# Fitting a minibinder around a leucine on HPr

A leucine on the phosphocarrier protein HPr sits at the center of this binding site, close to a serine and an isoleucine. Our 93-residue minibinder meets it with its third and fourth helices.

Target sequence: MPERTAVVASKAGLHARPAAVFVKAAAEQPTKVTIRKPDGDPVDAASILSIMTLGVEQGDEVVLSADGDKADQALDALVSLLERDLDE

Starting binder: SEREMRRGIRKYGRLLKNLPAKTAEQKRLKARLRKLFKKFKAAKTGRDQMKFLVRMAASILKYQETVPPEKRGIAKAMESTLEQLAFIVIDSQ

Predicted complex (target, then binder):
């Protein structure tokens, strides 16, 4: 099952607007994506409440996972997004 | 929008009213959900609103553990409605 590590760039981490941007992008992917902290359990990347409860801050490492034919496409898109500052 | 917020609150309230609570644990979780919903509606800041939405979601997940997957329809709809409310709170910041 493909995995990718990303370092979160947004100053707000994955809270508020950066979290909403990420969650919307995850929901638009062709396959289900999960996200976790390196030592944590995976949660649905398309759930804003789950993302907010992870407590991901700027500079934190997260692990994205997906399965299926288009997993690499989904993971590439979301890693790129996480590694940009999503907050205005 | 405030209109969308009110619609979501009404939808969630109806779902919560209809949430089955037969075991002692389910009754306790439903009572907790009612208390949190009251606090969410009374909250004055987006930060507090989000805090209570996250706590409501956690309690709904614990409730789902008390029923088999095929009987989670109302709880899943509540979870979905909470997700919609969370987006509205964030967009109003």

All structures and binding effects here are computed rather than measured, so they may be mistaken. Each trial makes substitutions in the running best, initially the starting binder, and is compared with it.

## Around the target's Ser47, Ile48 and Leu49

The binder's Glu83 hydrogen-bonds to the target's Ser47 and Ile48 backbone, while its Phe87 rests against target Val23 and Ile48. Would E83V with F87V help or hurt the interaction? Hurt, by prediction. No reliable bound arrangement emerges, and either lost hydrogen bonds or lost bulk could be responsible.

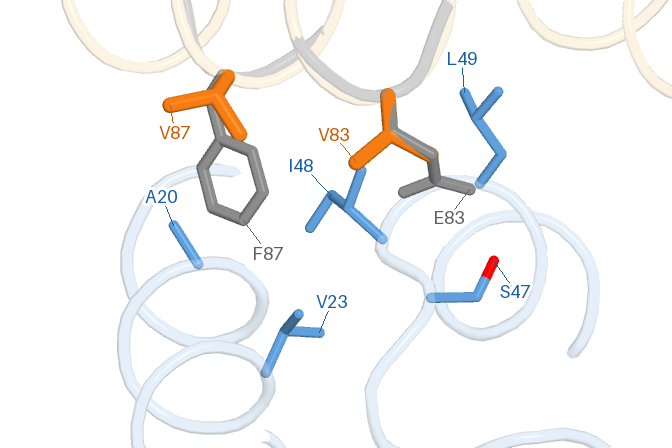
E83V and F87V overlaid on the earlier pose near target Val23, Ser47 and Ile48, with old side chains gray, new ones orange and target residues blue. Each close-up shows one of several predicted models, with close polar atoms joined by dashes; the description keeps to bonds found in a majority of the models.

Binder Leu53 grazes target Leu49, which binder Glu83 also touches. Would you expect L53V with E83R to help engagement? No, the pair should hinder it. The binder's placement becomes uncertain, perhaps because arginine cannot accept glutamate's hydrogen bonds.

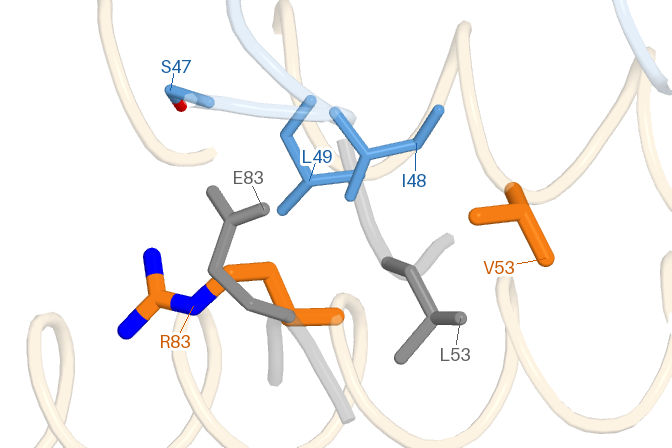
E83R and L53V beside target Ser47, Ile48 and Leu49.

Say we introduce A57L and Q93K, where the alanine meets target Leu49 and the glutamine brushes target Arg17. Gain, loss, or no real change? A predicted loss. Leucine might crowd a snug spot, but there is no dependable structure to confirm it.

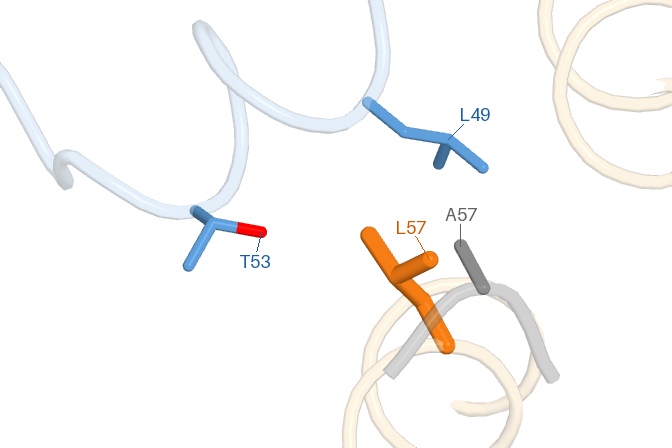
A57L near target Leu49 and Thr53.

Does E83K alone, replacing the partner of target Ser47, improve binding? No, predicted binding is worse, with no settled pose. Lysine donates hydrogen bonds where the target appears to want an acceptor.

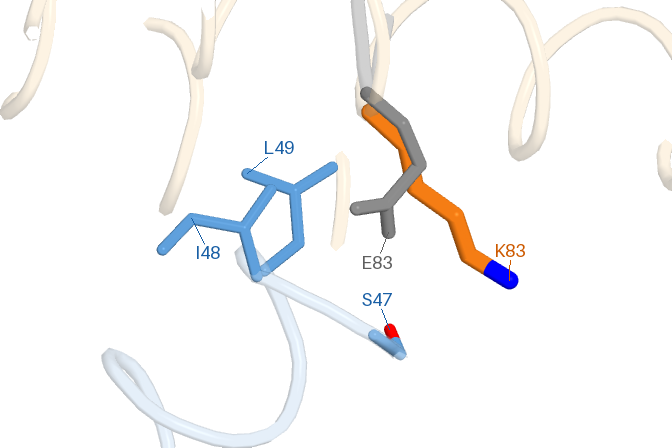
E83K beside target Ser47, Ile48 and Leu49.

Binder Ile90 lies against target Ala16, Ala20 and Ile48. Is I90V, combined with E83V opposite target Ser47, likely to make the binder stickier? No, it is predicted to be less sticky. Its placement is unresolved, and losing the carboxylate may be explanation enough.

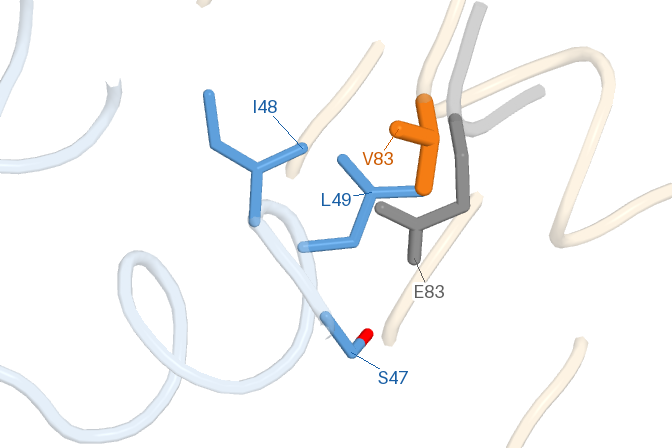
E83V facing target Ser47, Ile48 and Leu49.

Binder Leu82 skims target Leu49, next to the hydrogen-bonding glutamate. Would L82M with E83M help or hurt? Hurt, in the model, which finds no convincing complex. Methionine has roughly glutamate's reach, so length alone probably does not satisfy this spot.

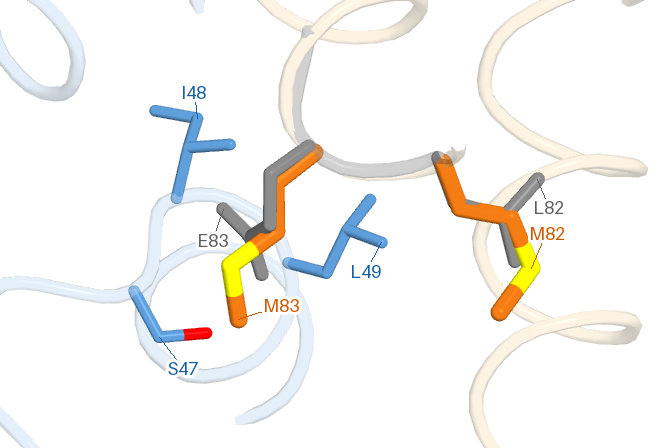
E83M and L82M overlaid on the earlier pose by target Ser47, Ile48 and Leu49.

Binder Glu65 has no lasting target contact, whereas Glu83 holds target Ser47. Would you expect E65K with E83D to help engagement? Yes, it should help, and both substitutions enter the running best.

Lys65 forms a salt bridge with target Asp41. Asp83 keeps the bond to target Ser47 and bonds to the backbone of Leu49. Elsewhere, binder Leu53 settles against that leucine, and binder Glu79 hydrogen-bonds to target Ser50. The shorter acid may draw the helix closer, though the salt bridge could equally explain the gain.

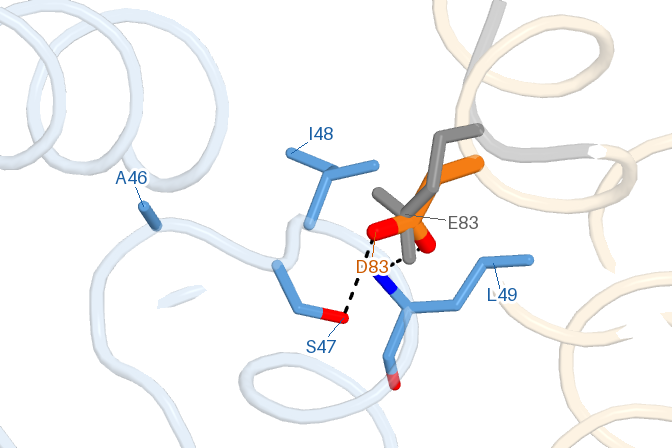
E83D among target Ala46, Ser47, Ile48 and Leu49.

Say we make D83F, replacing that aspartate and its bonds to target Ser47 and Leu49. Gain, loss, or no real change? A large predicted loss, leaving no trustworthy pose. The ring cannot supply those bonds and may be too bulky.

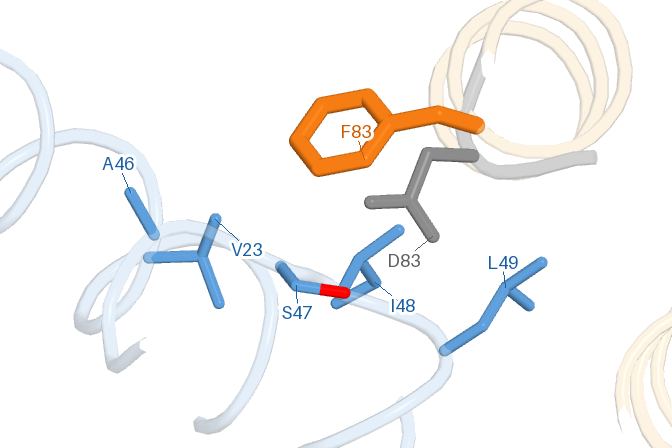
D83F near target Val23, Ser47, Ile48 and Leu49.

## Helix 4 and the patch by the target's Ala20

Binder Phe87 now contacts target Ala20, Lys24 and Ile48, and binder Ile90 lightly touches the patch around Ala20. Does F87Y with I90E improve binding? No, computed binding is far worse. With no clear complex to inspect, the cost of burying polar groups on a greasy surface is a plausible cause.

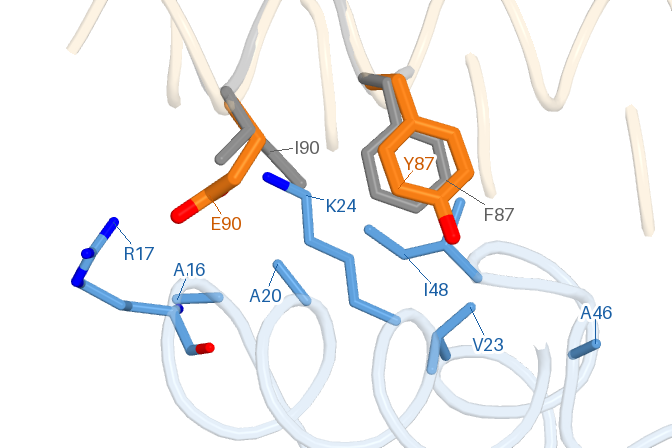
F87Y and I90E near target Ala16, Ala20, Lys24 and Ile48.

Binder Ala86 sits against target Leu49, which binder Leu82 only grazes. Is L82Y with A86L likely to make the binder stickier? No, it is expected to be much less sticky. The pose becomes unreliable, possibly because two larger side chains hold the surfaces apart.

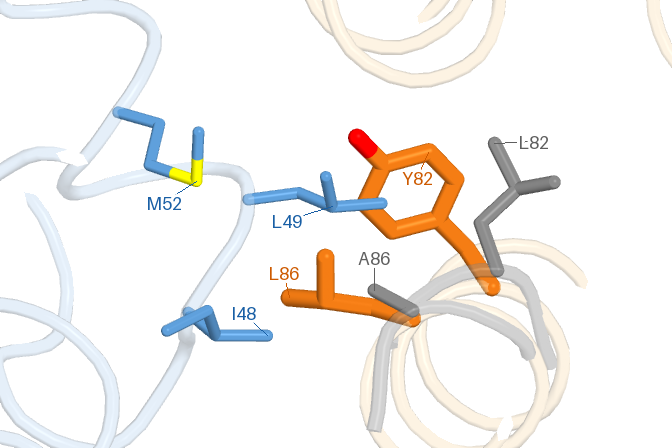
A86L and L82Y overlaid on the earlier pose by target Ile48, Leu49 and Met52.

Binder Phe87 covers target Ile48, while binder Gln93 has no steady partner. Would F87R with Q93I help or hurt? The prediction is that it hurts. No firm placement results, and charge on the nonpolar patch is one suspect.

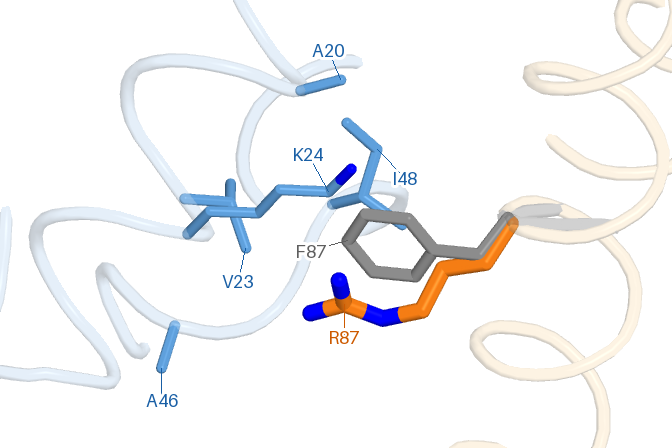
F87R overlaid on the earlier pose near target Ala20, Lys24 and Ile48.

Would you expect L82V with F87Y to help, changing the light touch on target Leu49 and the ring over target Ile48? No, it should hinder engagement, and the bound geometry is uncertain. The setback is milder than when F87Y accompanies I90E, hinting that the glutamate carries its own cost.

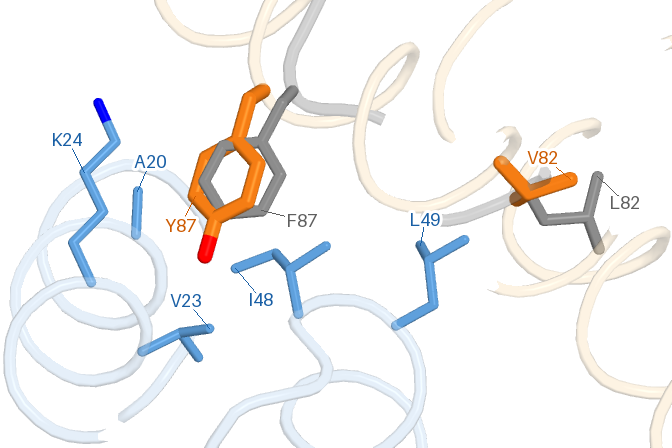
F87Y and L82V near target Ala20, Ile48 and Leu49.

Say we make F87R alone, removing the ring from target Ala20, Lys24 and Ile48. Gain, loss, or no real change? A modelled loss, again without a dependable pose. Arginine probably suits neither the hydrophobic surface nor the nearby lysine's positive charge.

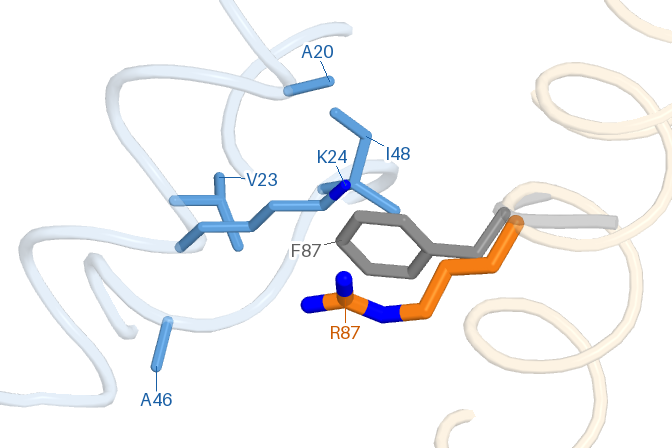
F87R laid onto the earlier pose beside target Ala20, Val23, Lys24 and Ile48.

Binder Leu53 leans on target Leu49, and binder Phe87 reaches target Lys24. Does L53A with F87E improve binding? No, predicted binding falls. Ala53 still meets target Leu49, joined by binder Leu82, but Glu87 finds no stable contact. Position 87 seems to suit neither charge, although L53A may contribute here.

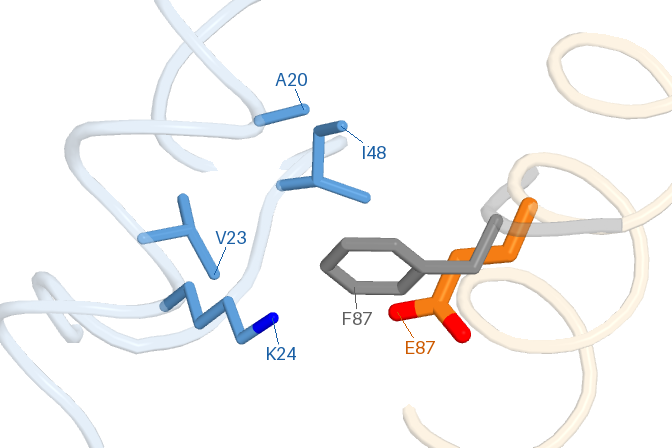
F87E near target Ala20, Val23, Lys24 and Ile48.

## Along the target's helix from Ile48 to Thr53

Binder Ala58 just reaches target Thr53. Is A58K likely to make the binder stickier? No, predicted binding is about the same, so the substitution is not kept. Lys58 rests against that threonine, but binder Glu79 loses its bond to target Ser50, and binder Asp83 its bond to the target's Leu49 backbone. These effects may cancel.

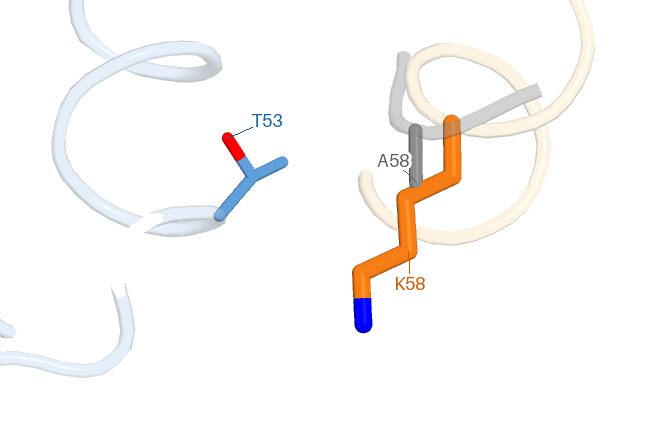
A58K beside target Thr53.

Would A86L alone, enlarging the alanine against target Leu49, help or hurt? Hurt, according to the calculation. Leu86 touches target Ile48, Leu49 and Met52, and other additions include a salt bridge from binder Asp91 to target Lys24. However, the binder's Met50 and Leu53 lose their packing and its Glu79 loses a hydrogen bond. The extra bulk seems to pry helix 3 away.

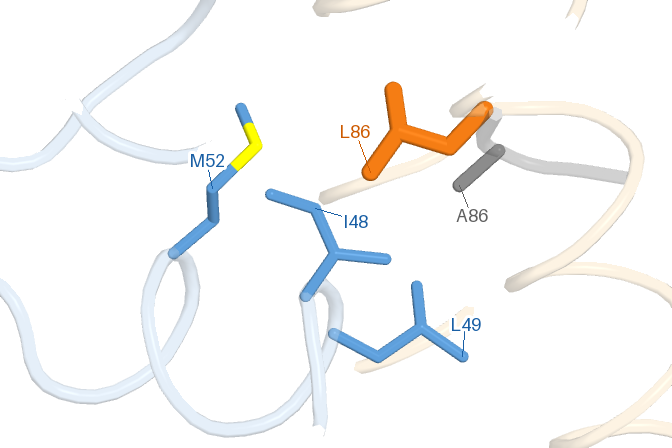
A86L against target Ile48, Leu49 and Met52.

Binder Glu79 bonds to target Ser50, and binder Phe87 spans target Ala20, Lys24 and Ile48. Would you expect E79Y with F87L to help engagement? Yes, it should, and this variant becomes the running best.

Tyr79 lies against target Leu49 and bonds to both the side chain and backbone of Ser50. Leu87 keeps target Ala20 and Ile48 covered. Binder Asp91 pairs with target Lys24, while binder Leu53 loses its packing. Leucine appears to preserve the nonpolar character of position 87, but neither substitution can claim the gain alone.

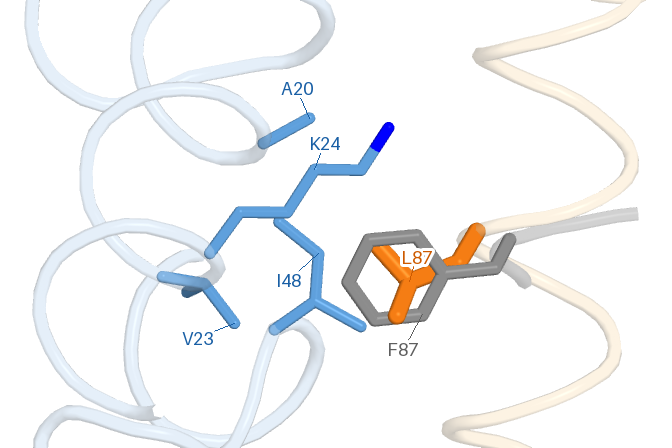
F87L near target Ala20, Val23, Lys24 and Ile48.

Say we introduce Y79M, replacing the tyrosine that engages target Leu49 and Ser50. Gain, loss, or no real change? A large predicted gain, and Met79 is carried forward.

The methionine only brushes target Ser47, Leu49 and Ser50, so its own contacts do not explain the result. On helix 3, however, the binder's Leu53, Val54 and Leu61 gain packing against target Leu49, Thr53 and Ser50, respectively. Binder Ile90 loses some packing, and Asp91 its salt bridge. A slimmer, flexible side chain may let helix 3 seat more closely.

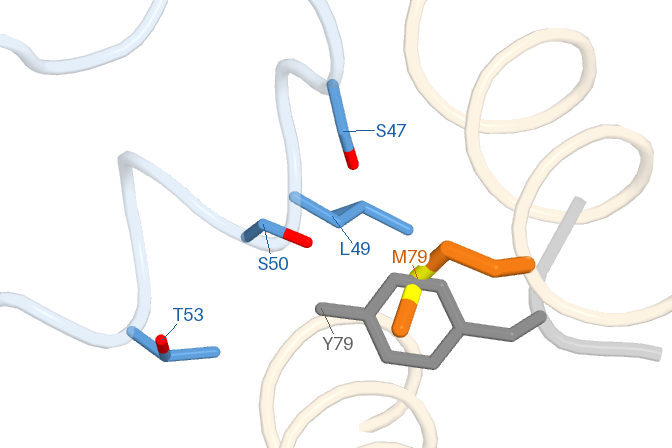
Y79M near target Ser47, Leu49, Ser50 and Thr53.

Binder Asp83 now bonds to the target's Ser47 and the backbones of Ile48 and Leu49. Is D83K likely to make the binder stickier? No, it is predicted to be far less sticky, with no credible pose. Backbone amides at the start of a helix welcome a negative hydrogen-bond acceptor, which probably explains why lysine is a poor match.

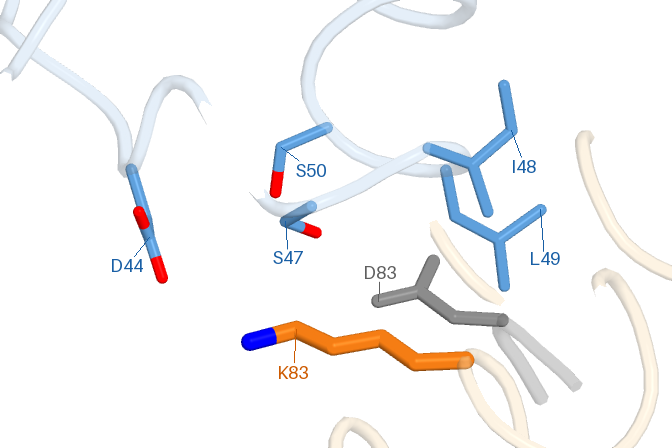
D83K beside target Asp44, Ser47, Ile48 and Leu49.

## The whole interface

The best design overall comes from the Y79M trial. It carries E65K, E79M, E83D and F87L relative to the start, has a confidently modelled interface and is predicted to bind far better.

Its sequence: SEREMRRGIRKYGRLLKNLPAKTAEQKRLKARLRKLFKKFKAAKTGRDQMKFLVRMAASILKYQKTVPPEKRGIAKAMMSTLDQLALIVIDSQ

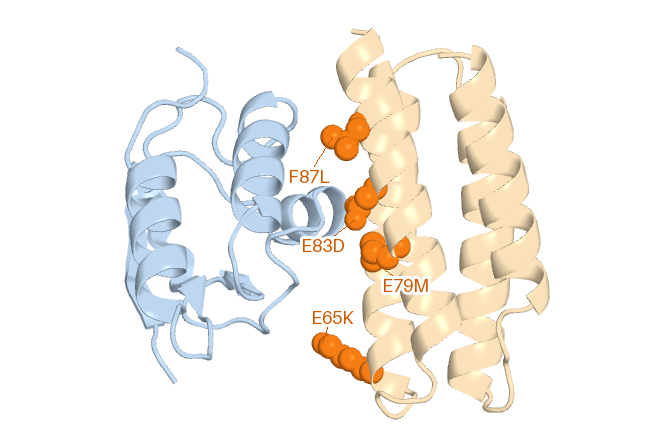
The final complex, with the target pale blue, the binder pale orange and side chains that differ from the start as orange spheres.

The predictions favor a carboxylate at binder position 83, facing the target's Ser47 and the backbone of Ile48 and Leu49. The best design uses aspartate, and every variant without an acid there fares worse. They also favor a nonpolar residue such as leucine at binder position 87, over target Ile48, and a small alanine at 86, and probably 57, against target Leu49.

At binder position 79, methionine is preferred to tyrosine despite giving up hydrogen bonds. The binder's Met50, Leu53, Val54 and Leu61 supply hydrophobic packing along the target's helix, its Ile90 meets target Ala16, and its Lys65 pairs with target Asp41. The changes to avoid are removing the acid at 83, adding charge at 87 and adding bulk at 86, where new contacts come at the expense of existing ones.